# Substitutions in a minibinder against FdhD

The target was the formate dehydrogenase family accessory protein FdhD from Clostridia.

Target sequence: MGRDGICRTEQEQVLCELHMKVQVSHAYSFSVVCIPEYLPELILGRLLTSGLISSADDVEEIRIDSSLKTADAILKEPLPAVNAPEPPAPIPWSPSQIFSLADRFSGGMPLHSQTFATHSCFLAREDRLLFQCEDIGRHNAVDKAVGYALRRGIPLGSCILYSSGRAPADMVLKAIRAGIPVFASKASPTAEAISLARQYHLTLICAARRDRMKLFAGAPWTSHP

Starting binder: MSIWVTDALEVDRNGNVRPTKHYFPGGPGDDIQVIAKIILNDEDLTPEQRQRRARQFLESVRR

All structures and binding effects described here came from computation, not experiment.

## The central loop and first helix

Adding P28H to the starting binder was predicted to make binding far weaker. The loop proline had rested against target A191 and S195, whereas the variant could not be placed reliably. Histidine may have been too bulky or lacked proline's rigidity. The starting binder remained the current lead.

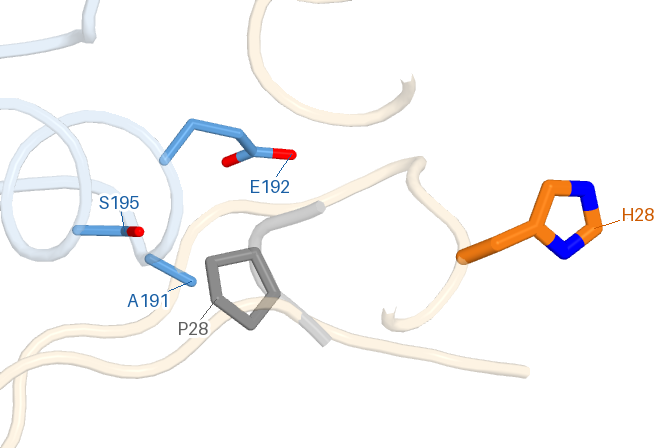
P28H laid onto the earlier pose near target A191, E192 and S195, with the old side chain gray, the new one orange and target residues blue. Throughout, dashed lines are the polar contacts of just the one model drawn; the text goes by what most predictions agree on, which may be fewer bonds.

Carrying D31P+I35L, the binder improved in predicted binding and became the current lead. Binder D31 had touched target Q199 and hydrogen-bonded to Y200; proline instead lay against S195 and Q199. Binder L35 kept isoleucine's partners, target P85, L173, L196 and Y200. Proline often suits a helix's first turn, although this trial isolated neither substitution.

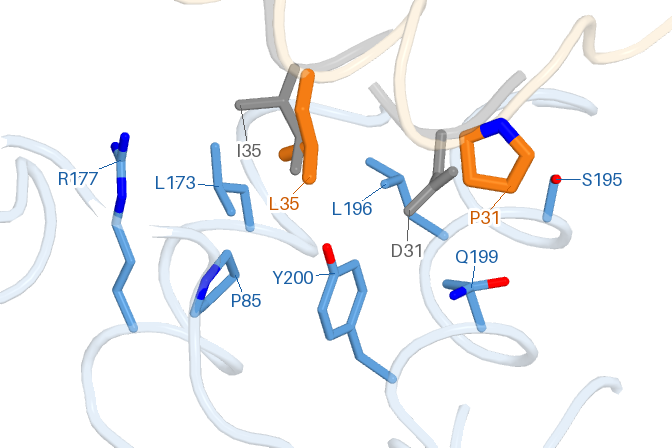
D31P+I35L with target P85, L173, S195, L196, Q199 and Y200.

Next came P28R+I38V, which lowered predicted affinity relative to the current lead. Arginine only grazed target A191, E192 and S195, while valine retained isoleucine's contacts with target A169, D170 and L173. A looser loop or a less well filled helix contact could have been responsible.

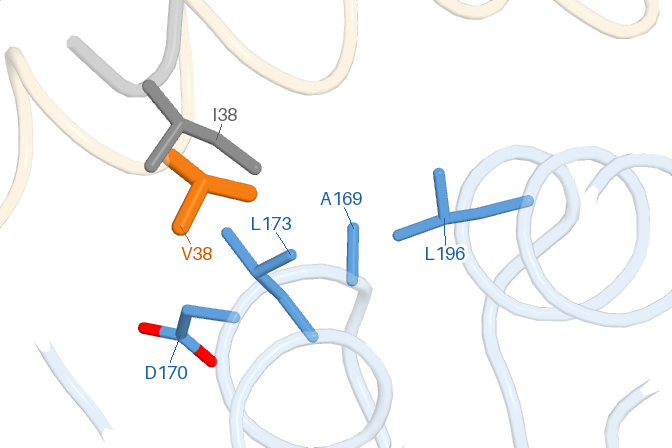
I38V with target A169, D170, L173 and L196.

## The strands and the two helices

Adding F24A+R53K was expected to weaken binding greatly. On the binder's second strand, F24 had covered target T190, A191 and I194, but alanine reached only A191. In the second helix, lysine touched target V82 as arginine had. Losing the aromatic ring was a plausible cause, though it was not tested alone.

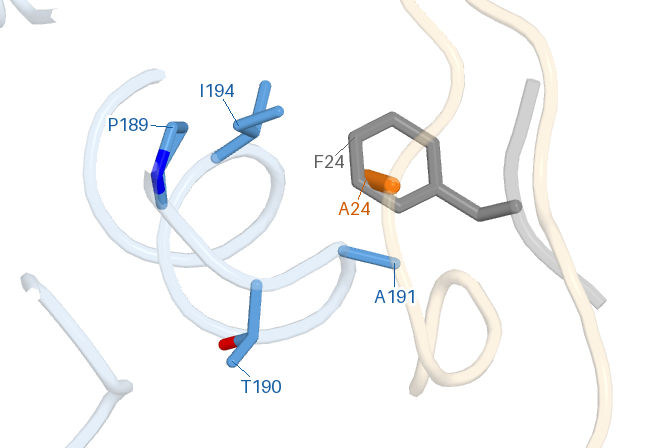
F24A with target P189, T190, A191 and I194.

With A8V+Q56F, the binder was modelled to bind less well than the current lead. Valine stayed against target F216. Phenylalanine preserved the contact with target A81 but gave up glutamine's hydrogen bond to the V82 backbone. That loss, or crowding by the branched valine, may have mattered.

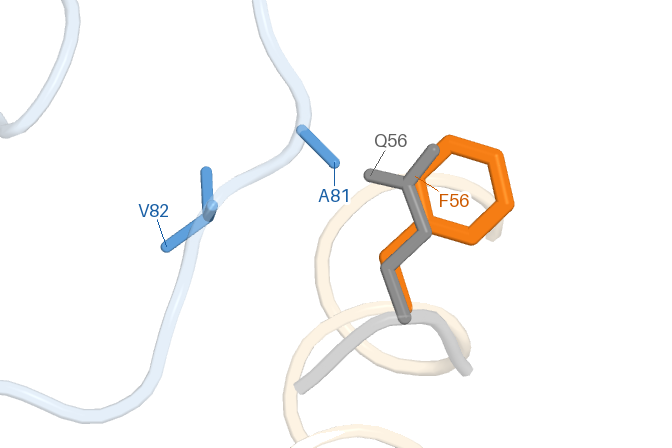
Q56F with target A81 and V82.

The next pair, L35I+I38L, raised predicted affinity and was carried forward. Binder position 35 returned to isoleucine with the same hydrophobic partners. Binder L38 still met target A169 and D170 but no longer L173. These contacts did not explain the gain, which could not be assigned to either substitution.

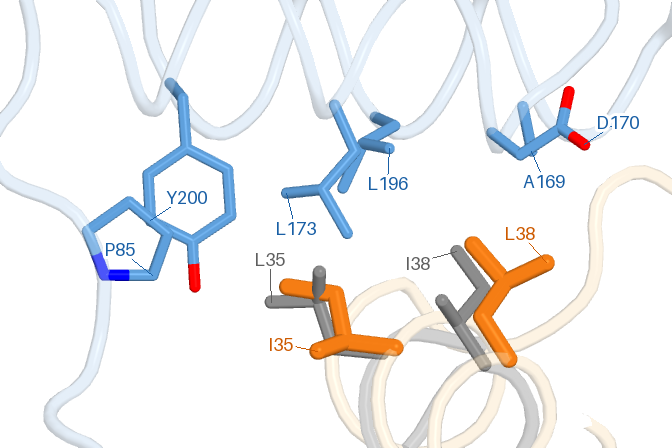
L35I+I38L with target P85, A169, D170, L173, L196 and Y200.

Adding T6D+F57L made computed binding far weaker. Threonine's hydrogen bond to target R198 became a salt bridge, and leucine touched target A84 as phenylalanine had. The contacts left the drop unexplained, and showed that a new charge pair did not guarantee a better design.

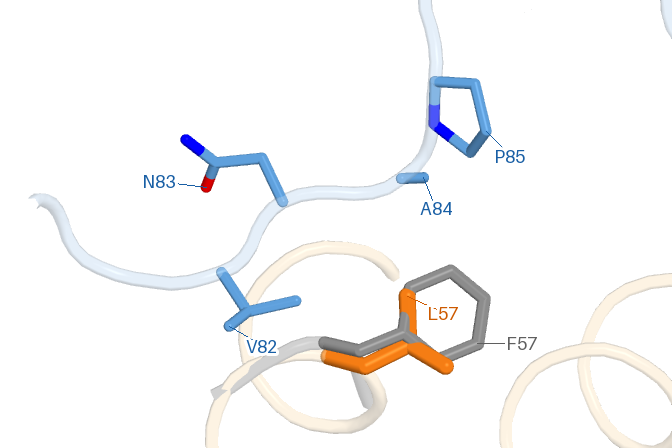
F57L with target V82, N83, A84 and P85.

Carrying A8D+E10R, the binder was severely impaired in predicted binding, and its position on the target was uncertain. In the current lead, A8 lay against target F216 and E10 formed a salt bridge with target R212, beside K214. A charge against the aromatic ring and an arginine among basic residues could each have been unfavorable.

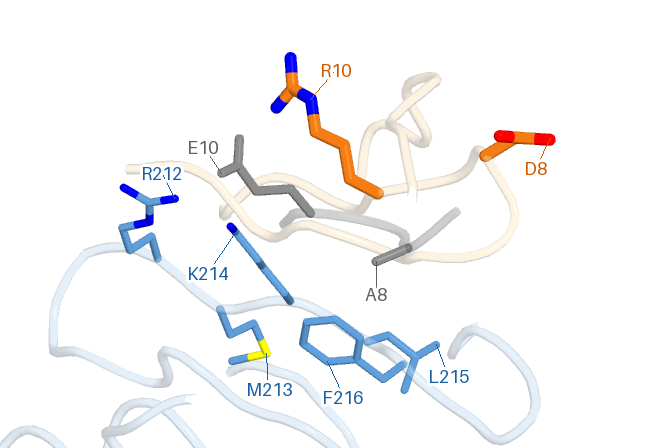
A8D+E10R with the target strand from R212 to F216.

The single substitution V34N sharply lowered predicted affinity. Valine, in the binder's first helix, had leaned on target E192, and no dependable arrangement emerged for the variant. Asparagine is polar and a poor helix former, so it may have disturbed either the contact or the helix.

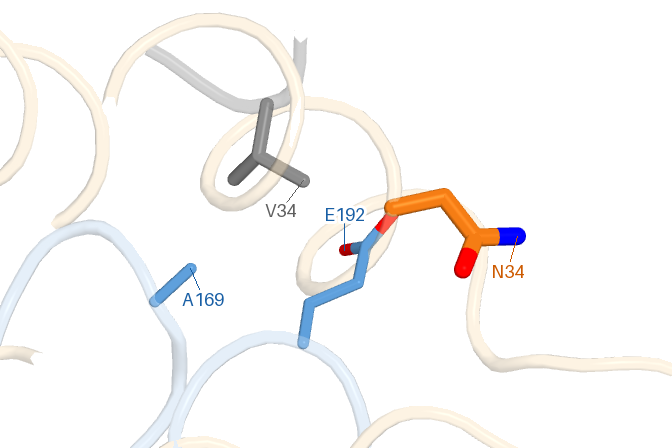
V34N laid onto the earlier pose near target A169 and E192.

Adding F24Y+L45I was predicted to make little difference to binding. Tyrosine kept the ring's contacts with target T190, A191 and I194 and added a hydrogen bond to the P189 backbone. Isoleucine, like leucine, met target Y28. The new bond may only have repaid the cost of taking the hydroxyl out of water. The pair was not kept.

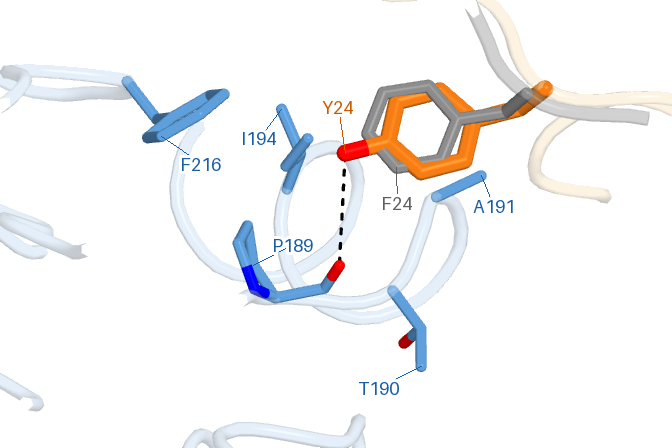
F24Y with target P189, T190, A191, I194 and F216.

With V11A+G29N, modelled binding was essentially unchanged, and the current lead stood. Alanine lost valine's contact with target P95 but retained the backbone hydrogen bond to M213. Where glycine had only brushed target S195, binder N29 formed a backbone hydrogen bond to it and touched E192. A loss and a gain may have cancelled.

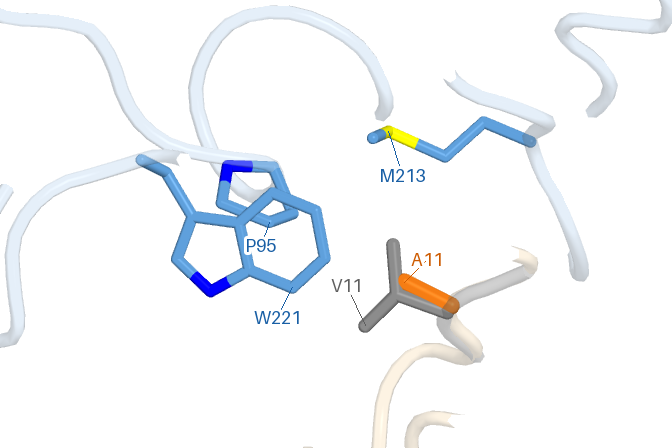
V11A with target P95, M213 and W221.

S60A, tried alone, neither raised nor lowered predicted affinity appreciably and was not retained. Serine had touched target N83 and hydrogen-bonded to the A84 backbone, while alanine simply rested against both. The hydroxyl therefore appeared dispensable.

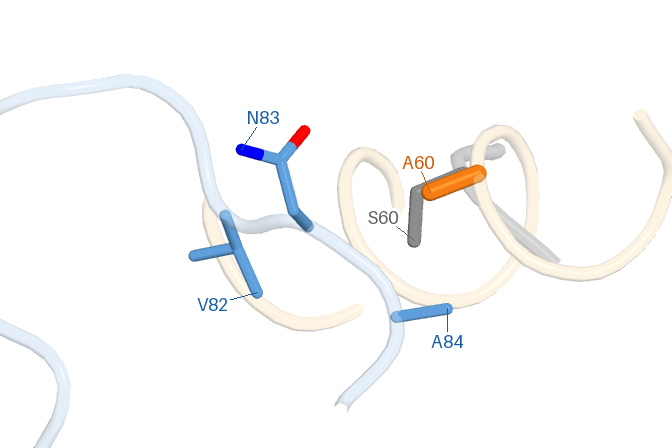
S60A with target V82, N83 and A84.

## The paired strand and the loops

Adding A8K was expected to make binding much weaker. Alanine had sat against target F216, and the lysine variant had no trustworthy placement. This isolated substitution suggested that the site tolerated charge poorly, consistent with the earlier pair containing A8D.

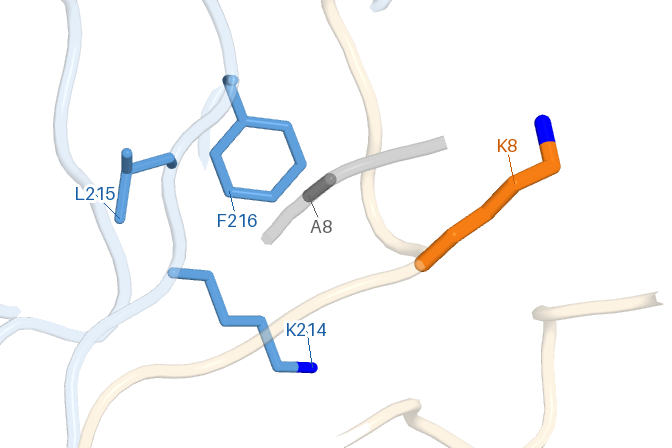
A8K with target K214, L215 and F216.

Carrying V11I+D44T, the binder fell behind the current lead in predicted binding. Isoleucine kept valine's contacts with target P95 and W221 and its backbone bond to M213, while also pressing against M213. Threonine, like aspartate, met target F30. No cause for the decline was evident in these contacts.

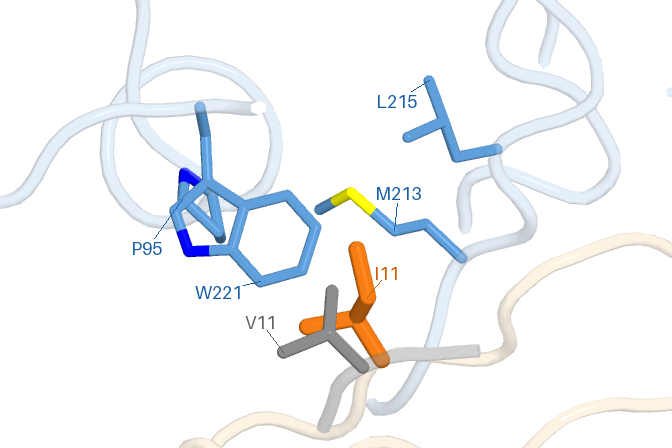
V11I with target P95, M213, L215 and W221.

Then came A8M+L9M, which left predicted affinity about level and was set aside. Binder M8 reached target K214 as well as F216, while binder M9 kept the backbone bond to target L215 and touched L215 and P220. Binder E10 and H22 lost contact with K214, perhaps offsetting those additions. Methionine's fit suggested that length alone did not explain the result for A8K.

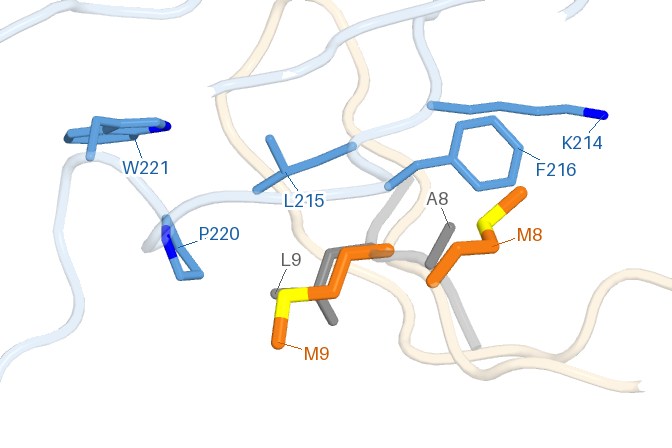
A8M+L9M with target K214, L215, F216, P220 and W221.

Adding G29P was predicted to tighten binding, and this variant became the current lead. Glycine had scarcely reached target S195; proline nestled against A191, E192 and S195 and made a backbone hydrogen bond to S195, although binder P28 lost its contact with A191. Proline probably helped by supplying more surface and restraining a flexible loop.

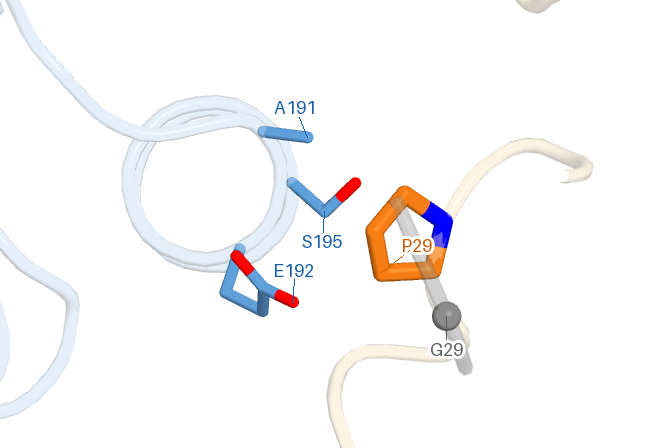
G29P with target A191, E192 and S195.

With E10F, the binder roughly matched the current lead in predicted binding, so glutamate stayed. In this lead, E10 touched target R212 and K214 without a salt bridge, and phenylalanine touched only R212. A negative charge thus seemed unnecessary here.

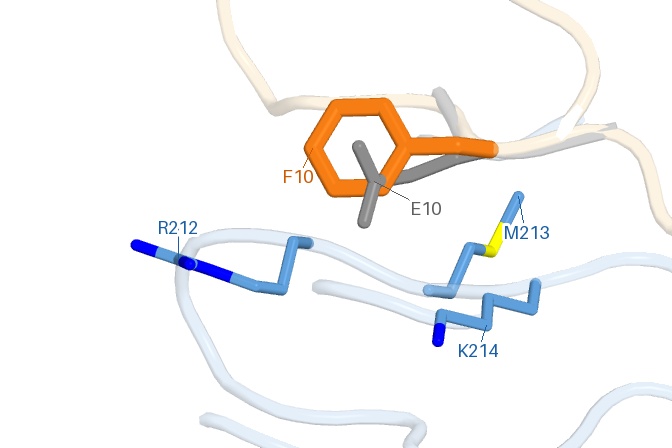
E10F with target R212, M213 and K214.

## The interface as a whole

The best design carried G29P+D31P+I38L. Its predicted binding was far better than that of the starting binder, and its interface was modelled with confidence.

Final binder: MSIWVTDALEVDRNGNVRPTKHYFPGGPPDPIQVIAKLILNDEDLTPEQRQRRARQFLESVRR

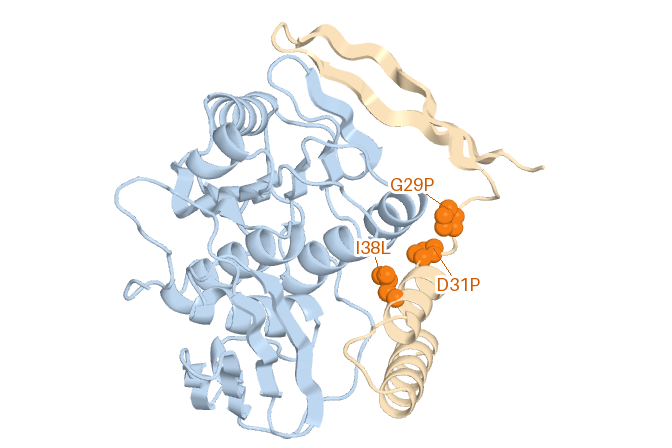
The final complex, with the target pale blue, the binder pale orange and the side chains from G29P+D31P+I38L as orange spheres.

The predictions favored a binder whose first strand paired, through the backbones of L9 and V11, with target L215 and M213. Binder R13 added a salt bridge to target D103, although it was never varied. Position 8 accepted alanine or methionine against target F216, and position 24 accepted phenylalanine or tyrosine over target A191 and I194.

Along the target helix from A191 to Y200, the favored binder had prolines at 28, 29 and 31, followed by hydrophobic V34 and I35, with L38 reaching target A169 and D170. Single substitutions supported P28, P29 and V34, though P28 was tested only before P29 was present. The binder's second helix lay along target A81 to A84 through Q56, F57 and a small residue at 60.

The predictions argued against lysine at binder position 8, histidine at 28 and asparagine at 34. Paired trials also cautioned, less specifically, against aspartate at 6 or 8, arginine at 10 or 28, and removing the aromatic ring at 24 or 57. Extra hydrogen bonds or salt bridges were not a reliable guide to better predicted binding.